The target is 5-formyltetrahydrofolate cyclo-ligase from Eubacteriales.

Target sequence: MNKRSARALAKARVKTLSDAEKLIKSGVIVNDVLSFVDENGIKSVFVYKSSDDEVQTNAIIDGLFERGVKVYIPKISGDLMRLSVISKKSKFVRNIFGIFETTDDGEDFFDAELNIVPLVAFDKTLTRLGHGKGYYDRYLEKATGRILALAYDCQEIDEIDSETHDVKMQLVITESGRKGG

Starting binder sequence: MSGRERILRFVREQAKAIASALVEKYAEAREEGNDDLAELIEFYLEAMVELIEAVERLIERERARARR

Modelled complex:
Amino acid sequence: MNKRSARALAKARVKTLSDAEKLIKSGVIVNDVLSFVDENGIKSVFVYKSSDDEVQTNAIIDGLFERGVKVYIPKISGDLMRLSVISKKSKFVRNIFGIFETTDDGEDFFDAELNIVPLVAFDKTLTRLGHGKGYYDRYLEKATGRILALAYDCQEIDEIDSETHDVKMQLVITESGRKGG
Amino acid sequence: MSGRERILRFVREQAKAIASALVEKYAEAREEGNDDLAELIEFYLEAMVELIEAVERLIERERARARR
């Protein structure tokens, strides 16, 4: 399936999930992510701030704070994705895309031990398909840590047409479990 | 809520209902091995998602104006 059709199918499937379904599925995923962090002794995490159509990450962020893990979130600066360190006391503003960010300029940082990223679609080979703007793709090319994507099961496509420069994920966590390794 | 926002929300919900039905029809076409029908449904899924996303952007712009 070409990337445009794969995005459309996966997005349509997510649009059919109710708010209650998303909350329940996100809760299962949160627990598994936090178990993964514990099992691997992860001390620094880059994690996305979720939109309504993504696996919800607020509870992951809260659980990371409780563990004393250093937490980074994305800050979009022109064409670049920079990282902002956050704490329980951090304050957020809604940007022009409706995404909550800090007010600082962020920093160029690529050495988080774990990178928790969103996707639109994935396949069995762990090809990640995003919205097509390339922010995560460019960041992940430089990132040194593990790459973990969060998804609902319905975002899995049988086969996505991939290009040689596409970033492969090491792990995808869905409500049905871990995919890859 | 403005009258513009009410119309946009109505269109979004109708488009989501159509997309949901198309997702089901797509699965049926794939199970039956009807590749021609599956391809047609992919085309309409693309159109419906584009409509939903465009409407969602307009809703957010209306809500942002209301916050000012």

All structures and binding outcomes described here come from computation, and none has been measured.

## Round 1: V23L

Val23, in the binder's first helix, rests against the target's Ala12 and Arg13. With leucine in its place, the design is predicted to bind far better and becomes the best design so far.

Leu23 keeps the same partners, so the contacts alone do not explain the size of the gain. Its longer side chain may fit more snugly over the small alanine and the hydrocarbon stem of the arginine. Elsewhere, the binder's Glu53 stops packing against target Lys11.

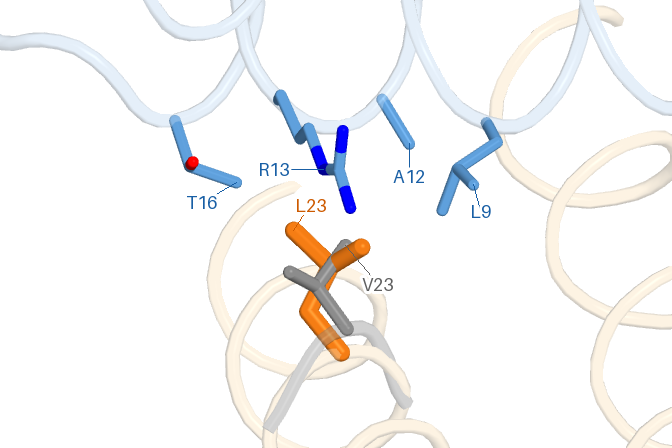
V23L beside Leu9, Ala12, Arg13 and Thr16, with the old side chain in gray, the new one in orange and target residues in blue. In every panel, a dashed line is a polar contact in that particular model; the text goes by what most predictions agree on, which may be fewer bonds.

## Round 2: E53K and E56K

In the binder's second helix, Glu53 forms a salt bridge with target Lys11. Glu56 forms one with Lys15, while also lying near the target's negatively charged Asp53. Turning both glutamates into lysines makes the design rank far lower, and the swaps are dropped.

The model no longer settles on a reliable binding position. Positive charges facing the target's lysines probably replace attraction with repulsion, though this round cannot separate the two swaps.

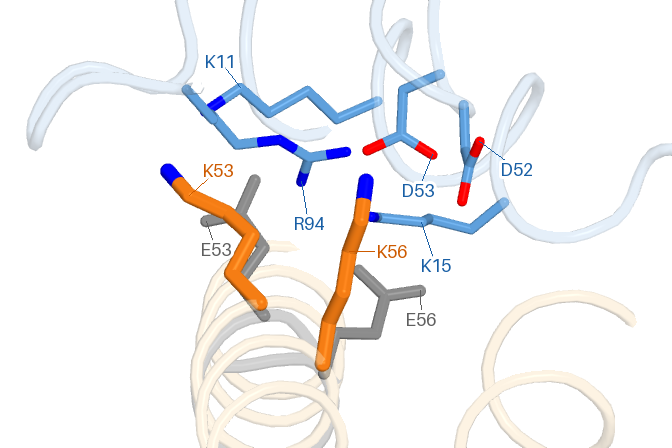
E53K and E56K laid onto the earlier design's pose, near target Lys11, Lys15, Asp52, Asp53 and Arg94.

## Round 3: E56Q

This swap keeps the approximate shape of Glu56, the partner of target Lys15, but removes its charge. The modelled interaction gets weaker, so glutamate stays.

Gln56 makes no lasting contact, and the binder's Glu53 picks up a salt bridge to Lys15. The original pairing seems to be worth more than any relief from repulsion by target Asp53.

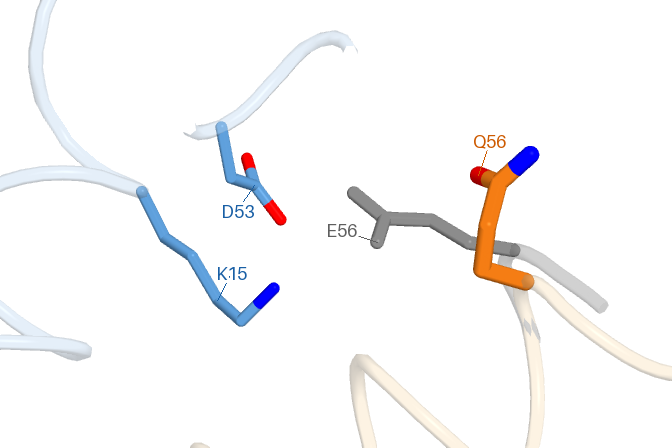
E56Q with target Lys15 and Asp53.

## Round 4: Y26W and E42D

The binder's Tyr26, in the first helix, lies against target Leu9, and Glu42, in the second, hydrogen-bonds to target Ser5. Enlarging one and shortening the other gives a design that underperforms in silico and is set aside.

Trp26 still covers Leu9, but Asp42 only grazes Ser5 and Ala8. The lost hydrogen bond could contribute, although either swap might be responsible.

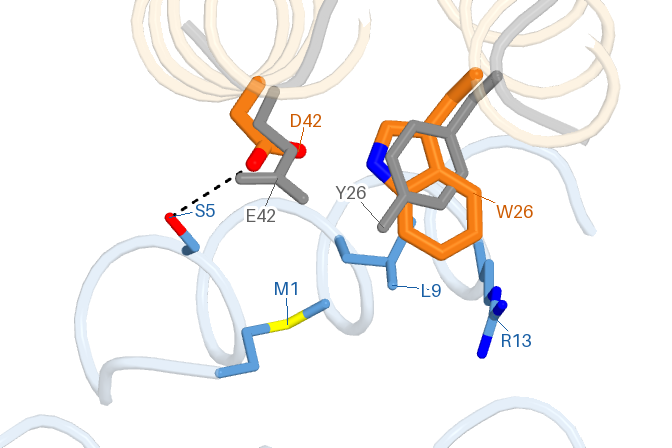
Y26W and E42D with target Met1, Ser5, Leu9 and Arg13.

## Round 5: L45F

Leu45, in the binder's second helix, sits against target Ala12. Phenylalanine here is predicted to bind worse, and leucine is retained.

The ring reaches Ala8 and Leu9 as well as Ala12, while the binder's Glu46 loses its packing on Ala8. Touching more residues need not mean fitting better, and the bulky ring may crowd its neighbour off the target helix.

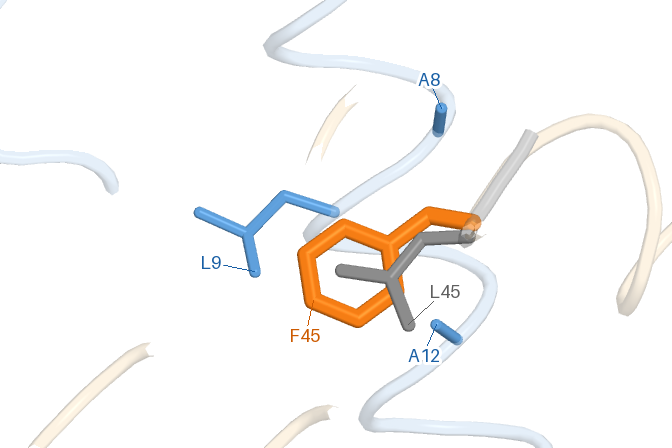
L45F with target Ala8, Leu9 and Ala12.

## Round 6: A64E

Ala64, late in the binder's second helix, has no regular partner on the target. Swapping in glutamate leaves the ranking essentially unchanged, and the swap is not kept. Glu64 finds no partner either, so its charge presumably has little to act on.

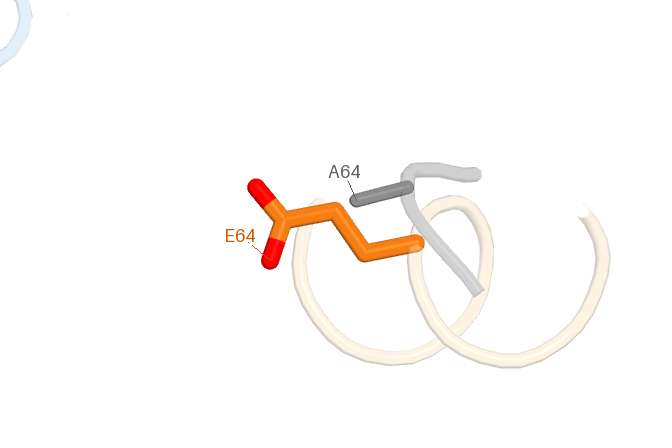
A64E, with no target residue near enough to draw.

## Round 7: K16E and L45Y

Lys16, in the binder's first helix, brushes target Lys15 and Thr16, while Leu45 contacts Ala12. With glutamate and tyrosine at these positions, the modelled interaction gets much weaker, and both swaps are discarded.

No dependable pose emerges. Tyrosine could crowd the site as phenylalanine seemed to, with the added cost of burying a hydroxyl group. The charge reversal at position 16 may also contribute.

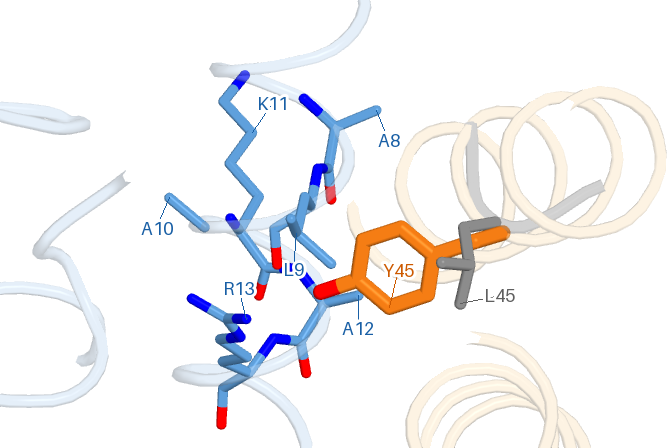
L45Y laid onto the earlier design's pose, beside target residues Ala8 through Arg13.

## Round 8: E42D

The binder's Glu42, hydrogen-bonded to target Ser5, is now shortened by itself. The design ranks far lower, so glutamate remains.

Asp42 still hydrogen-bonds to Ser5 and also packs against it, so a missing bond cannot explain the result. Perhaps the shorter side chain reaches the serine only at a cost to the overall fit. The milder drop in round 4 hints that Trp26 offset some of the damage, but Y26W has not been tested alone.

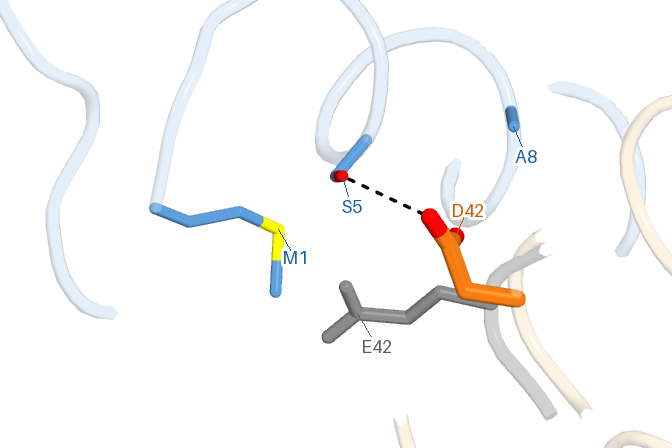
E42D with target Met1, Ser5 and Ala8.

## Round 9: E53D

The same shortening is applied to the binder's Glu53, which pairs with target Lys11. Predicted binding stays about level, and the best design so far is unchanged.

Asp53 of the binder pairs with Lys15 instead, and comes near the target's own Asp53. With two lysines close by, this position appears able to trade one salt bridge for another.

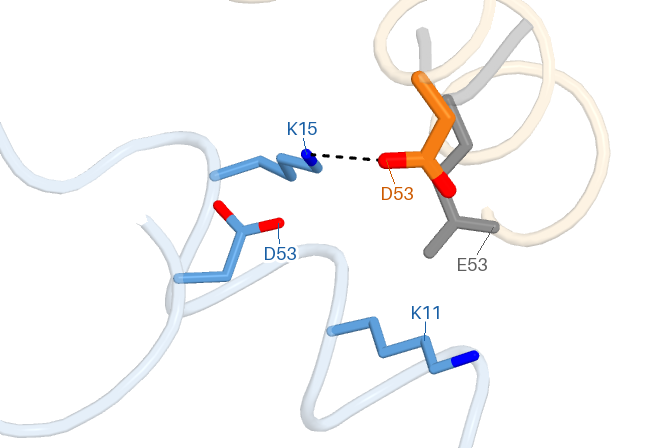
E53D with target Lys11, Lys15 and Asp53.

## Round 10: A27D and Y44M

Neither Ala27, in the binder's first helix, nor Tyr44, in its second, is in steady contact with the target. The doubly swapped design outperforms in silico and becomes the best design so far, carrying both changes forward.

Asp27 lightly touches target Arg13, while Met44 has no consistent partner. An acid near this positively charged helix could help even without a salt bridge, and methionine might alter the binder's own packing. Neither swap can be credited individually.

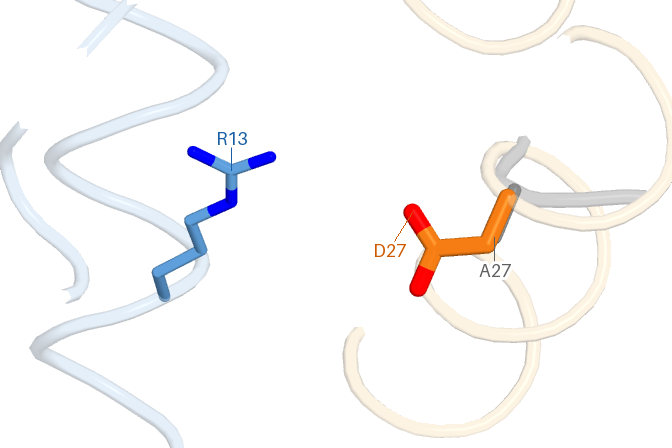
A27D with target Arg13.

## Round 11: E56I

The binder's Glu56, still paired with target Lys15 and close to Asp53, becomes a branched, nonpolar isoleucine. This design is predicted to bind far worse and is not adopted.

Ile56 holds no steady contact, and the interface rearranges. The binder's Ser20 and Leu23 leave Thr16, and Glu42 loses its hydrogen bond to Ser5. In exchange, binder Arg12 forms a salt bridge with target Asp52, Lys16 packs against Thr16, and Ala19 meets Ala12. Together with the glutamine result, this suggests that the negative charge at position 56 helps hold the binder in register.

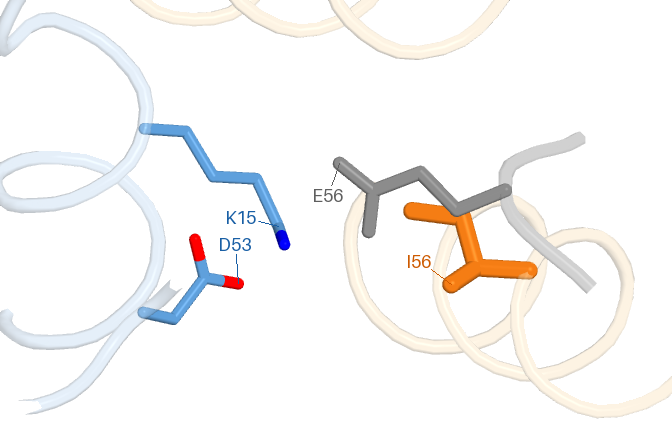
E56I with target Lys15 and Asp53.

## Round 12: I7T

Ile7, early in the binder's first helix, makes no sustained contact with the target. With threonine there, the design ranks about the same, and isoleucine stays. Thr7 also lacks a partner, which probably explains why the added polarity matters so little.

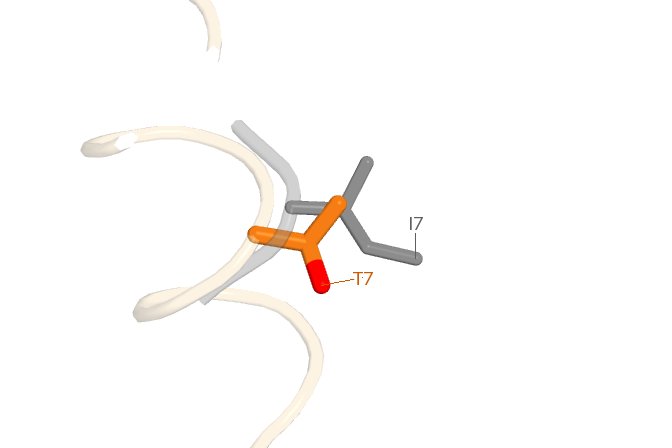
I7T, with no target residue close enough to show.

## Round 13: R63Q and R68Q

Arg63, in the binder's second helix, and Arg68, at its tail, both lack stable target contacts. Replacing them with glutamine barely moves the modelled interaction, and the swaps are left behind. Neither glutamine engages the target, so trimming positive charge at these sites seems to offer little.

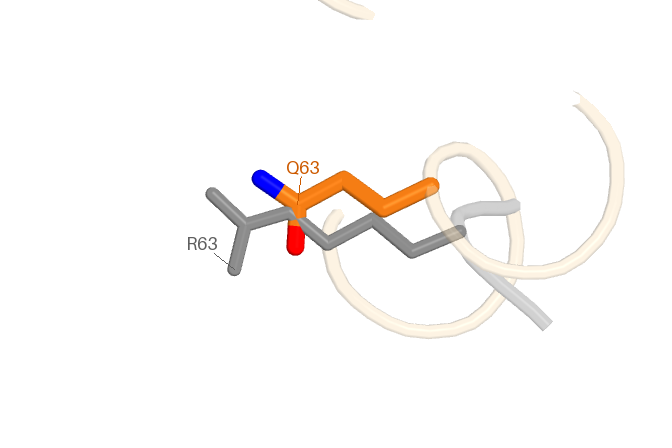
R63Q, with no target residue within drawing range.

## Round 14: E13G

Glu13, in the binder's first helix, has no fixed target partner. The glycine variant performs comparably in silico and is not carried forward. Gly13 gains no contact. Glycine generally destabilizes helices, but any such cost is not evident in this outcome.

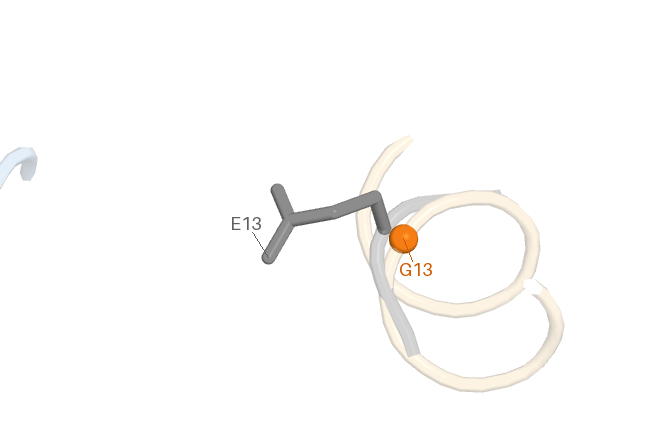
E13G, with no target residue nearby to draw.

## Round 15: R61E

Arg61, in the binder's second helix, does not consistently touch the target. Reversing its charge leaves predicted binding much as it was, and arginine is kept. Glu61 forms no steady contact either, suggesting again that an added acid needs to be near a suitable partner.

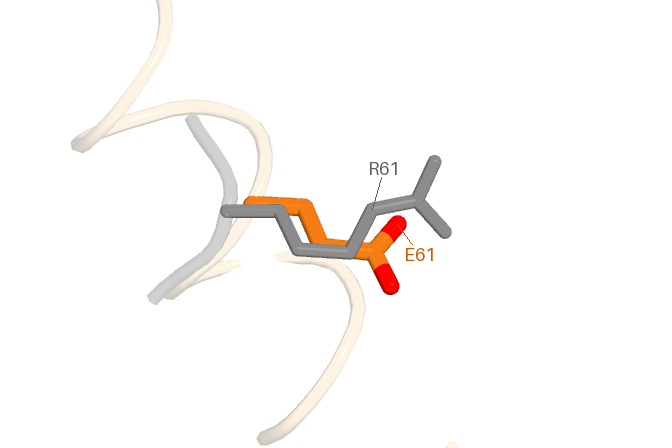
R61E, with no target residue close enough to appear.

## The final design

The best design overall comes from round 10 and carries V23L, A27D and Y44M. It ranks far higher than the starting binder, and its interface is predicted with confidence.

Final sequence: MSGRERILRFVREQAKAIASALLEKYDEAREEGNDDLAELIEFMLEAMVELIEAVERLIERERARARR

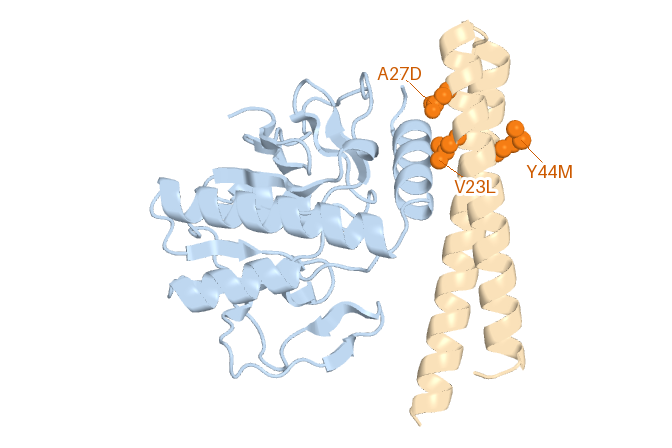
The final complex, with the target in pale blue, the binder in pale orange and the side chains that differ from the start as orange spheres.

## What this target wants

The predictions favor well-fitted nonpolar side chains along the target's first helix. Binder Leu23 covers Ala12, Arg13 and Thr16, and its introduction is the clearest gain. Leu45 also meets Ala12, where leucine is preferred to an aromatic ring. Around them, Tyr26 lies on Leu9, Ser20 on Thr16, Val49 on Lys11 and Ala12, and Ile52 on Lys15.

They also favor acids facing the target's basic residues. Glu56 pairs with Lys15 and is preferred despite the nearby target Asp53. Position 53 accepts glutamate or aspartate, whereas position 42, opposite Ser5, prefers the longer glutamate. Glu46 and Glu60 form salt bridges with Arg4 and Arg94, though neither was varied. Asp27 and Met44 are supported only as a pair.

The changes to avoid, according to the predictions, are removing the charge at 56, placing lysines at both 53 and 56, shortening 42 and putting a bulky ring at 45. The swaps tried at 7, 13, 61, 63, 64 and 68, which lack steady target contacts, make little computed difference.